# Side-chain changes in a minibinder against a plant NAD-dependent protein deacylase

The target was an NAD-dependent protein deacylase from Mesangiospermae.

Target sequence: MVLTGAGISTESGIPDYRSPNGAYSTGFKPITHQEFVRSIRARRRYWARSYAGWLRFVAAQPNAAHHALSSLEKAGRINFMVTQNVDRLHHRAGSDPLELHGTVYSVVCLECSNSIDRYSFQDTVKALNPKWAAAIESLGSGNPGSEKSFGMQQRPDADVEIDAKFWEEDFKIPNCQKCGGMLKPDVVFFGDNVPKDRADKAKEAARECDSFLIIGSSVMTMSAFRIVRAAYEASAPIAAVNIGETRADEFVSLKINARCGEILPRVLQMGCLSVPSMD

Starting binder: MKDEDEELLELILKYFFPLIFSGDTSSSIEELEEALEKLPKNFEFNDDDDVRYVTVKVGGKTYEFYFSKRFRR

A model of the two together, with the target as the first chain:
Amino acid sequence: MVLTGAGISTESGIPDYRSPNGAYSTGFKPITHQEFVRSIRARRRYWARSYAGWLRFVAAQPNAAHHALSSLEKAGRINFMVTQNVDRLHHRAGSDPLELHGTVYSVVCLECSNSIDRYSFQDTVKALNPKWAAAIESLGSGNPGSEKSFGMQQRPDADVEIDAKFWEEDFKIPNCQKCGGMLKPDVVFFGDNVPKDRADKAKEAARECDSFLIIGSSVMTMSAFRIVRAAYEASAPIAAVNIGETRADEFVSLKINARCGEILPRVLQMGCLSVPSMD
Amino acid sequence: MKDEDEELLELILKYFFPLIFSGDTSSSIEELEEALEKLPKNFEFNDDDDVRYVTVKVGGKTYEFYFSKRFRR
Repeated sequence: MVLTGAGISTESGIPDYRSPNGAYSTGFKPITHQEFVRSIRARRRYWARSYAGWLRFVAAQPNAAHHALSSLEKAGRINFMVTQNVDRLHHRAGSDPLELHGTVYSVVCLECSNSIDRYSFQDTVKALNPKWAAAIESLGSGNPGSEKSFGMQQRPDADVEIDAKFWEEDFKIPNCQKCGGMLKPDVVFFGDNVPKDRADKAKEAARECDSFLIIGSSVMTMSAFRIVRAAYEASAPIAAVNIGETRADEFVSLKINARCGEILPRVLQMGCLSVPSMD
Repeated sequence: MKDEDEELLELILKYFFPLIFSGDTSSSIEELEEALEKLPKNFEFNDDDDVRYVTVKVGGKTYEFYFSKRFRR
């Protein structure tokens, strides 16, 4: 069984918000579910940033680590994959993981559960906010998935921050076209729960696995930690490939402190997908 | 042509990844130590009370491989 996190996608240019050196450590604070639901200002900020960064986010490509895991899955070496990631890069590499925290590619109404494709939602935001859309287009294109392009920092005219007045005073949030309800990305924010059926499926797979591999995850969320603990309590051997500490390090018997993209492709290139025979 | 540092990293990975599926890391550490004795010393092997680890330097990068004595409850 394999658990992946943001560390596998950083080499594709998607920021790891939860690592010790990620955006959270540099002063960005993730929105909580409670903040999103209770504050229209917080929702405006979220959707404005999400809109502004969308084109670069979707331009990100699967990296060698995503492809290596897909090849191992196709070879029958991985029977169950679960990801904390919401970027769908595993799917683009040909995998079909359980998406523990959902996906940014779907938008849901909190009142009627109507689901909206993220691309259609992006068009609606553009139509409601022509000044904001023009400002984003005038910034030009950075590298796909570049953190500089997501309002992190600036460089000569490269101040990627757009005047906060655009999103605080003037940014318009679409409502659900079916019922007028509040729209949220189909992701699990901090302070919200993973749906029970999803959490139970991942934990049951962990209890039944004969080995457990952590790839590019600090295991900081309780939802991910409970999955790893379920494997540990079932006496499955647990290994990790991750830069820096994980919450589950006490459960791990084998750890490689390295980038996923440096390790996984080498294993695949060596053709050693099986246990060494007894000599 | 691979250099000696790349061959060392590939050797360690050859022993580590298959061992995840076998579930026994103790004998594999001993096999790894025997293989490493025949190669250039770009590695450091450490054994303390709760953790065994090897540090490998390849092309200015440092790789750390940890073997924990599993704490079972």

All structures and binding effects described here were computed, not measured.

## Strand 2 and the adjoining loop

In round 1, T62P with R72K left predicted affinity essentially unchanged. The binder's Thr62, in strand 2, had only grazed the target's Asn257, and its loop residue Arg72 had no lasting contact. Neither replacement engaged the target, and the starting design remained the baseline.

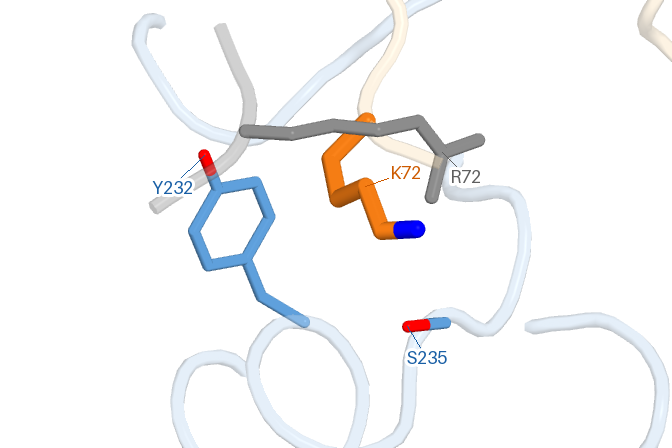
R72K beside target Tyr232 and Ser235, with the old side chain gray, the new one orange and target residues blue. Throughout, dashed lines are the polar contacts of just the one model drawn; the text follows the consensus of the predictions, so the two can differ.

Round 2 combined F16E and S68V: a worse binder by prediction, with no reliable pose. Phe16, in the binder's helix 1, had rested on the target's Leu254, while its loop residue Ser68 hydrogen-bonded backbone to backbone with target Ser253. A carboxylate probably suited the leucine surface poorly, although valine may have contributed.

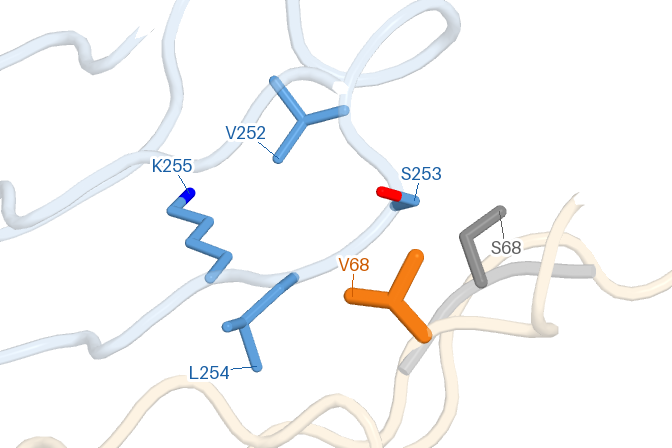
S68V, overlaid on the baseline pose, with target Val252, Ser253, Leu254 and Lys255.

## The hydrophobic faces of helix 1 and strand 2

The predicted effect of round 3, L9D with F65Y, was detrimental. The binder's Leu9 had lain against the target's Arg266, and its Phe65 against Ile256. Both changes added polarity at packing sites, a plausible cost, but the variant could not be placed with confidence.

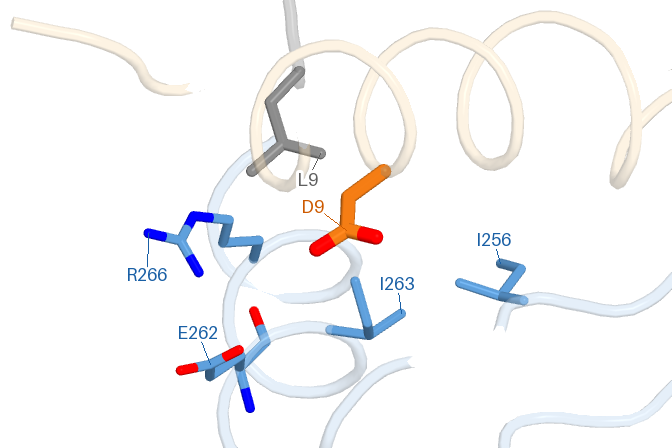
L9D, overlaid on the baseline pose, with target Ile256, Glu262, Ile263 and Arg266.

In round 4, L13R and F65W rendered the binder less potent in the prediction and left its position uncertain. Its Leu13 had nestled against the target's Ile263, Arg266 and Met270. Arginine there could repel target Arg266, and tryptophan could crowd target Ile256.

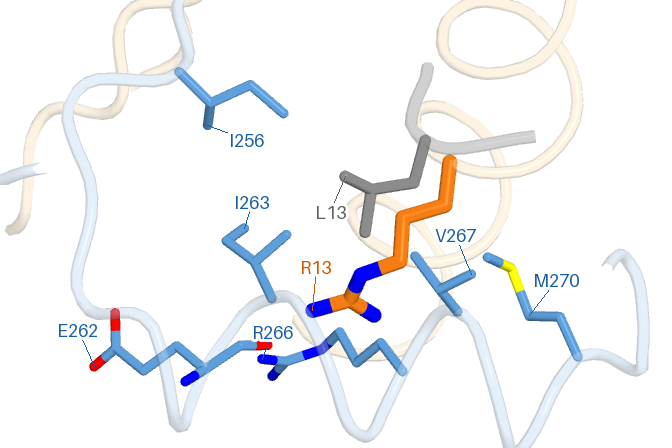
L13R, overlaid on the baseline pose, with target Ile263, Arg266, Met270 and their neighbors.

With L13F and I20D in round 5, recognition of the target was predicted to deteriorate, and no dependable pose emerged. The binder's Ile20 had covered the target's Leu213, Ala239 and Leu254, a nonpolar patch where burying aspartate would likely be costly. The bulkier Phe13 may also have fitted poorly.

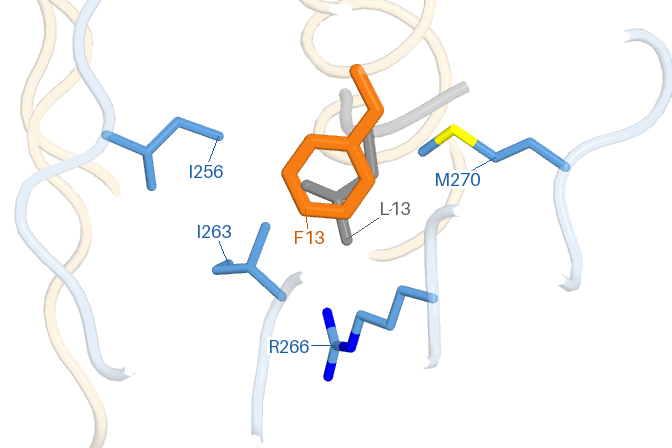
L13F with target Ile256, Ile263, Arg266 and Met270.

F21W and K61Y, in round 6, kept predicted affinity about level, although the pose was doubtful. The binder's Phe21 had only brushed the target's Arg77 and Ser211. Its Lys61 had formed a salt bridge with target Glu262, which tyrosine cannot make, so that bridge may have been dispensable.

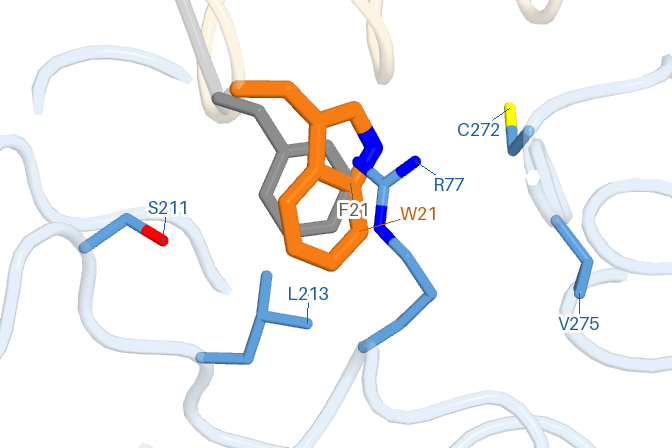
F21W with target Arg77, Ser211, Leu213, Cys272 and Val275.

Round 7 paired F17Y with R70W: no clear change in predicted binding. The binder's Phe17 had packed against the target's Val241, Ile256, Ile263 and Val267, whereas its Arg70 had no stable partner. Tyrosine preserved the aromatic ring, but an unreliable pose left its fit unresolved.

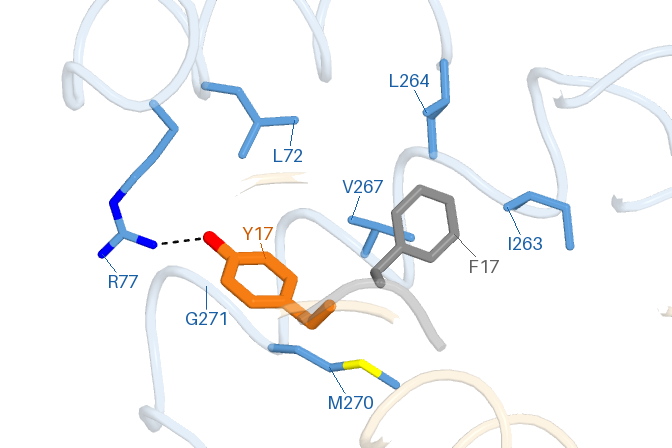
F17Y with target Ile263, Val267, Met270 and surrounding residues.

## The paired strands and the neighboring helix

From round 8, Y63M with F67T, no appreciable effect on affinity was expected. Met63 in the binder retained tyrosine's packing on the target's Ala258 and Glu262, but lost the Ile263 contact and the hydrogen bond to Glu262. Binder Thr67 barely reached target Leu254, which phenylalanine had covered. Neither ring appeared essential in this pose.

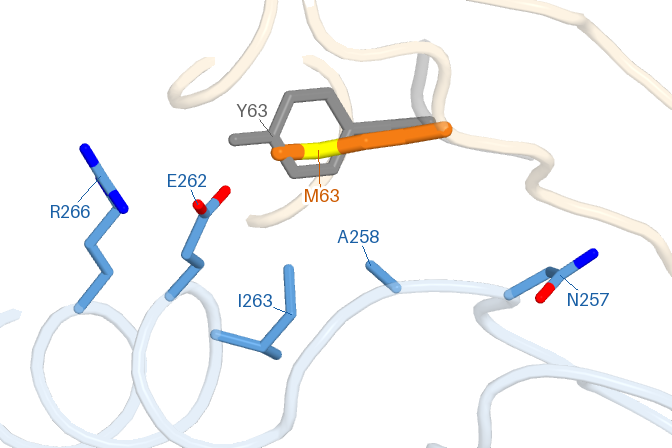
Y63M with target Asn257, Ala258, Glu262, Ile263 and Arg266.

In round 9, I12N and R70K made the binder weaker by prediction, with no trustworthy pose. Neither Ile12 in its helix nor Arg70 in its loop had held a steady target contact, so the contacts did not explain the decline.

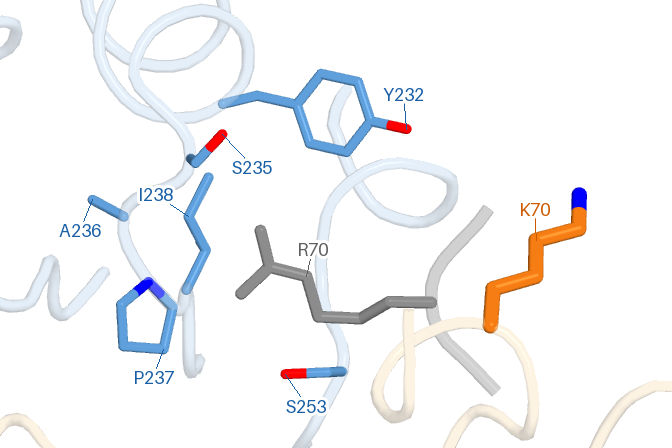
R70K with target Tyr232, Ser235, Pro237, Ser253 and nearby residues.

Under I20L and F21Y in round 10, recognition was predicted to continue much as before, though the placement was uncertain. Leucine kept binder position 20 hydrophobic, presumably suiting the target's Leu213 and Ala239, and tyrosine kept the marginal position 21 aromatic.

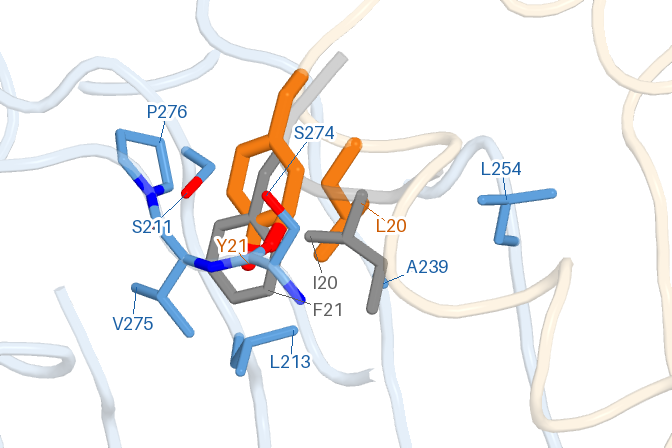
I20L and F21Y with target Ser211, Leu213, Ala239, Leu254 and residues Ser274 to Pro276.

P18N and Y66M, in round 11, raised predicted affinity greatly and became the baseline. Binder position 18 had no steady target contact before or after, and Met66 kept tyrosine's backbone hydrogen bonding and packing with the target's Lys255.

The pose, however, shifted. The binder's Ile12 and Tyr15 reached target Leu254, and its Phe16 reached Leu213. Its Glu6 and Leu9 left target Arg266, and its Phe17 left Ile256. Proline lacks the amide hydrogen needed for regular helical bonding, so its removal may have let helix 1 settle differently, but the changes were not tested separately.

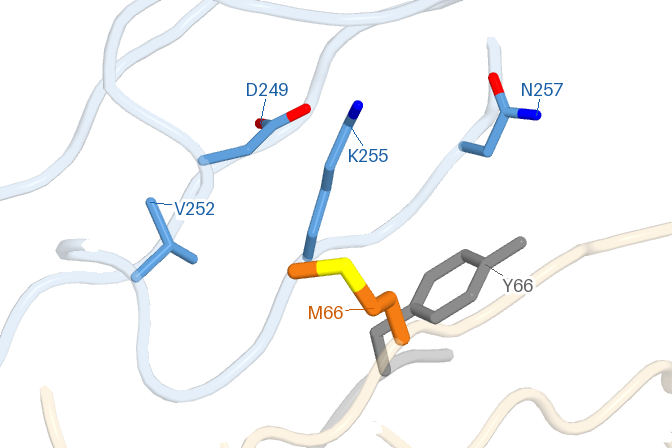
Y66M with target Asp249, Val252, Lys255 and Asn257.

## Helix 1 packing and position 66

Round 12 introduced E10F and F21I: weaker predicted binding. Phe10 in the binder packed on the target's Met270, which glutamate had barely met. The baseline's Phe21, however, now sat among target Leu72, Arg77, Ile78, Leu213 and Val267, with a backbone hydrogen bond to Arg77. Ile21 met target Leu273 instead, and losing that pocket probably outweighed any gain at position 10.

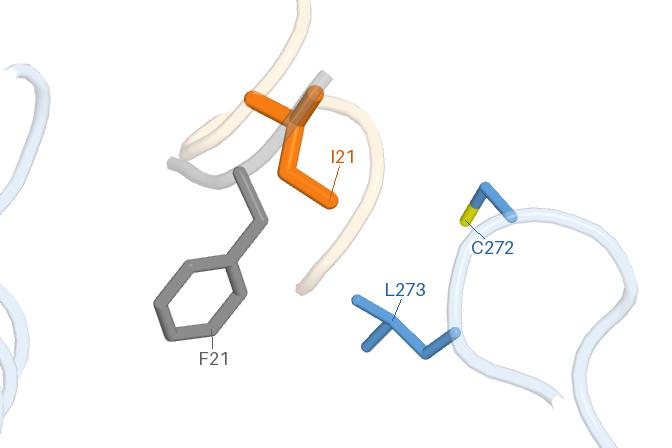
F21I, with the baseline binder overlaid on the new pose, beside target Cys272 and Leu273.

The computed effect of round 13, S22V with M66R, was beneficial, and both were carried forward. Binder Val22, like serine, only skimmed the target's Arg77. Binder Arg66 kept the strand pairing with target Lys255 and added hydrogen bonds to the backbone of Asp249 and Val252, where carbonyls suit a guanidinium group. The binder's Leu13 also gained target Val267, so several effects may have contributed.

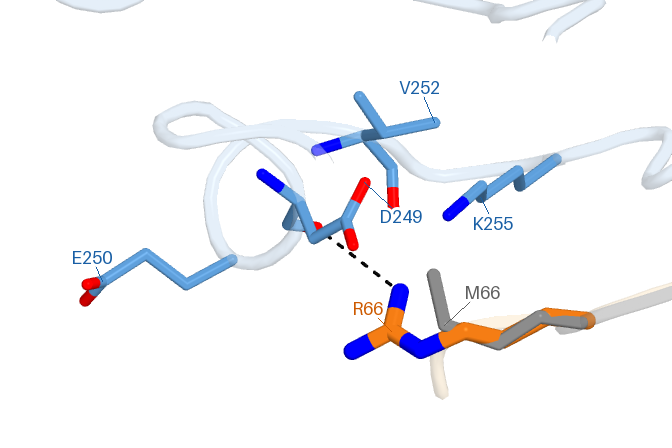
M66R with target Asp249, Glu250, Val252 and Lys255.

In round 14, I20M and R66I rendered the binder neither more nor less potent in the prediction, and the baseline stood. Binder Met20 extended its packing to the target's Ser211 and Pro237. Binder Ile66 gave up arginine's side-chain hydrogen bonds but packed on target Lys255 and kept the backbone pairing. Either the changes offset each other or those hydrogen bonds mattered little.

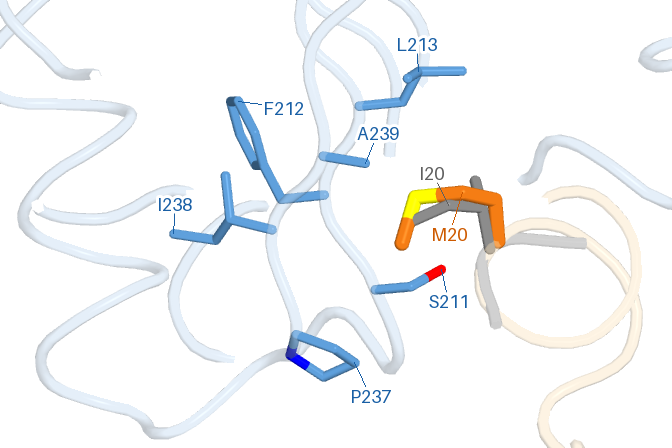
I20M with target Ser211 to Leu213 and Pro237 to Ala239.

With I12V and L19F in round 15, recognition was predicted to improve, giving a new baseline. Binder Val12 lost a faint contact with the target's Leu254. Binder Leu19 had packed only on target Pro237, whereas Phe19 also covered Ala239 and Ser253. The binder's Arg70 and Arg73 gained hydrogen bonds to target Ser253 and Asp210, respectively. The broader ring was a plausible, though not isolated, source of the gain.

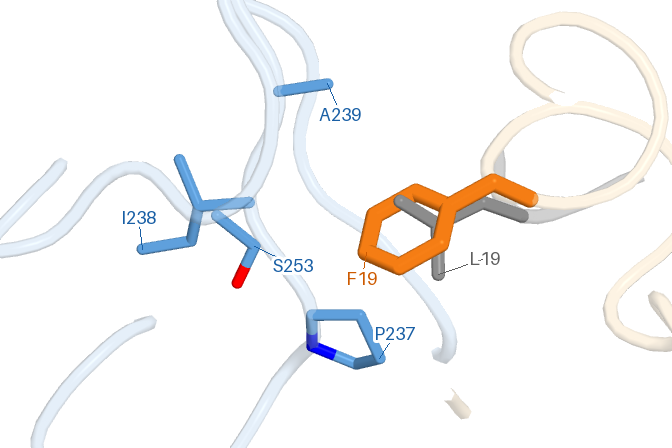
L19F with target Pro237, Ile238, Ala239 and Ser253.

I20V and Y63F, in round 16, left predicted affinity about the same and were not adopted. The shorter binder Val20 lost the target's Ala239 but kept Leu213 and the backbone hydrogen bond to Ser211. Binder Phe63 retained target Ala258 and Ile263 and added Glu262, suggesting that the hydroxyl was unnecessary.

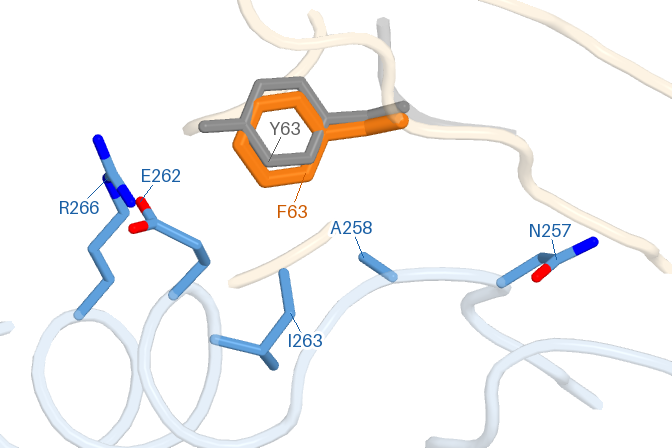
Y63F with target Asn257, Ala258, Glu262, Ile263 and Arg266.

## The interface as a whole

The best design came from round 15 and differed from the start by I12V, P18N, L19F, S22V and Y66R. It was predicted to bind far better, with a confidently modelled interface.

Final binder: MKDEDEELLELVLKYFFNFIFVGDTSSSIEELEEALEKLPKNFEFNDDDDVRYVTVKVGGKTYEFRFSKRFRR

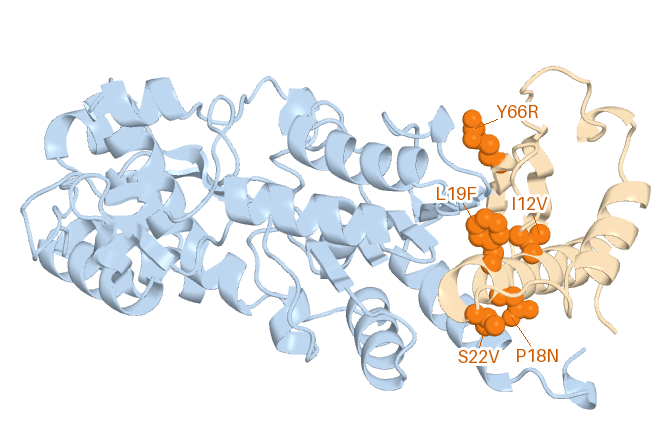
The final complex, with the target pale blue, the binder pale orange and the changed side chains as orange spheres.

The predictions favored a hydrophobic helix beside a strand that paired with the target's backbone. On the helix, binder Leu13 and Phe17 covered the target surface around Val267, and Phe16 spanned Leu213, Val241, Leu254 and Ile256. Aromatic rings appeared suited to binder position 19, over target Pro237, and position 21, in the pocket by Leu72 and Ile78. Position 20 accepted several nonpolar side chains.

Binder residues 64, 66 and 68 bonded through their backbones to target Asn257, Lys255 and Ser253. Arginine was retained at binder position 66, although isoleucine was tolerated alongside I20M, and position 63 accepted tyrosine, phenylalanine or methionine.

The predictions argued against charges at binder positions 9, 13, 16 and 20, against replacing Phe65 with tyrosine or tryptophan, against isoleucine at 21, and possibly against proline within helix 1. Every change was made in a pair, so these individual preferences remain inferences.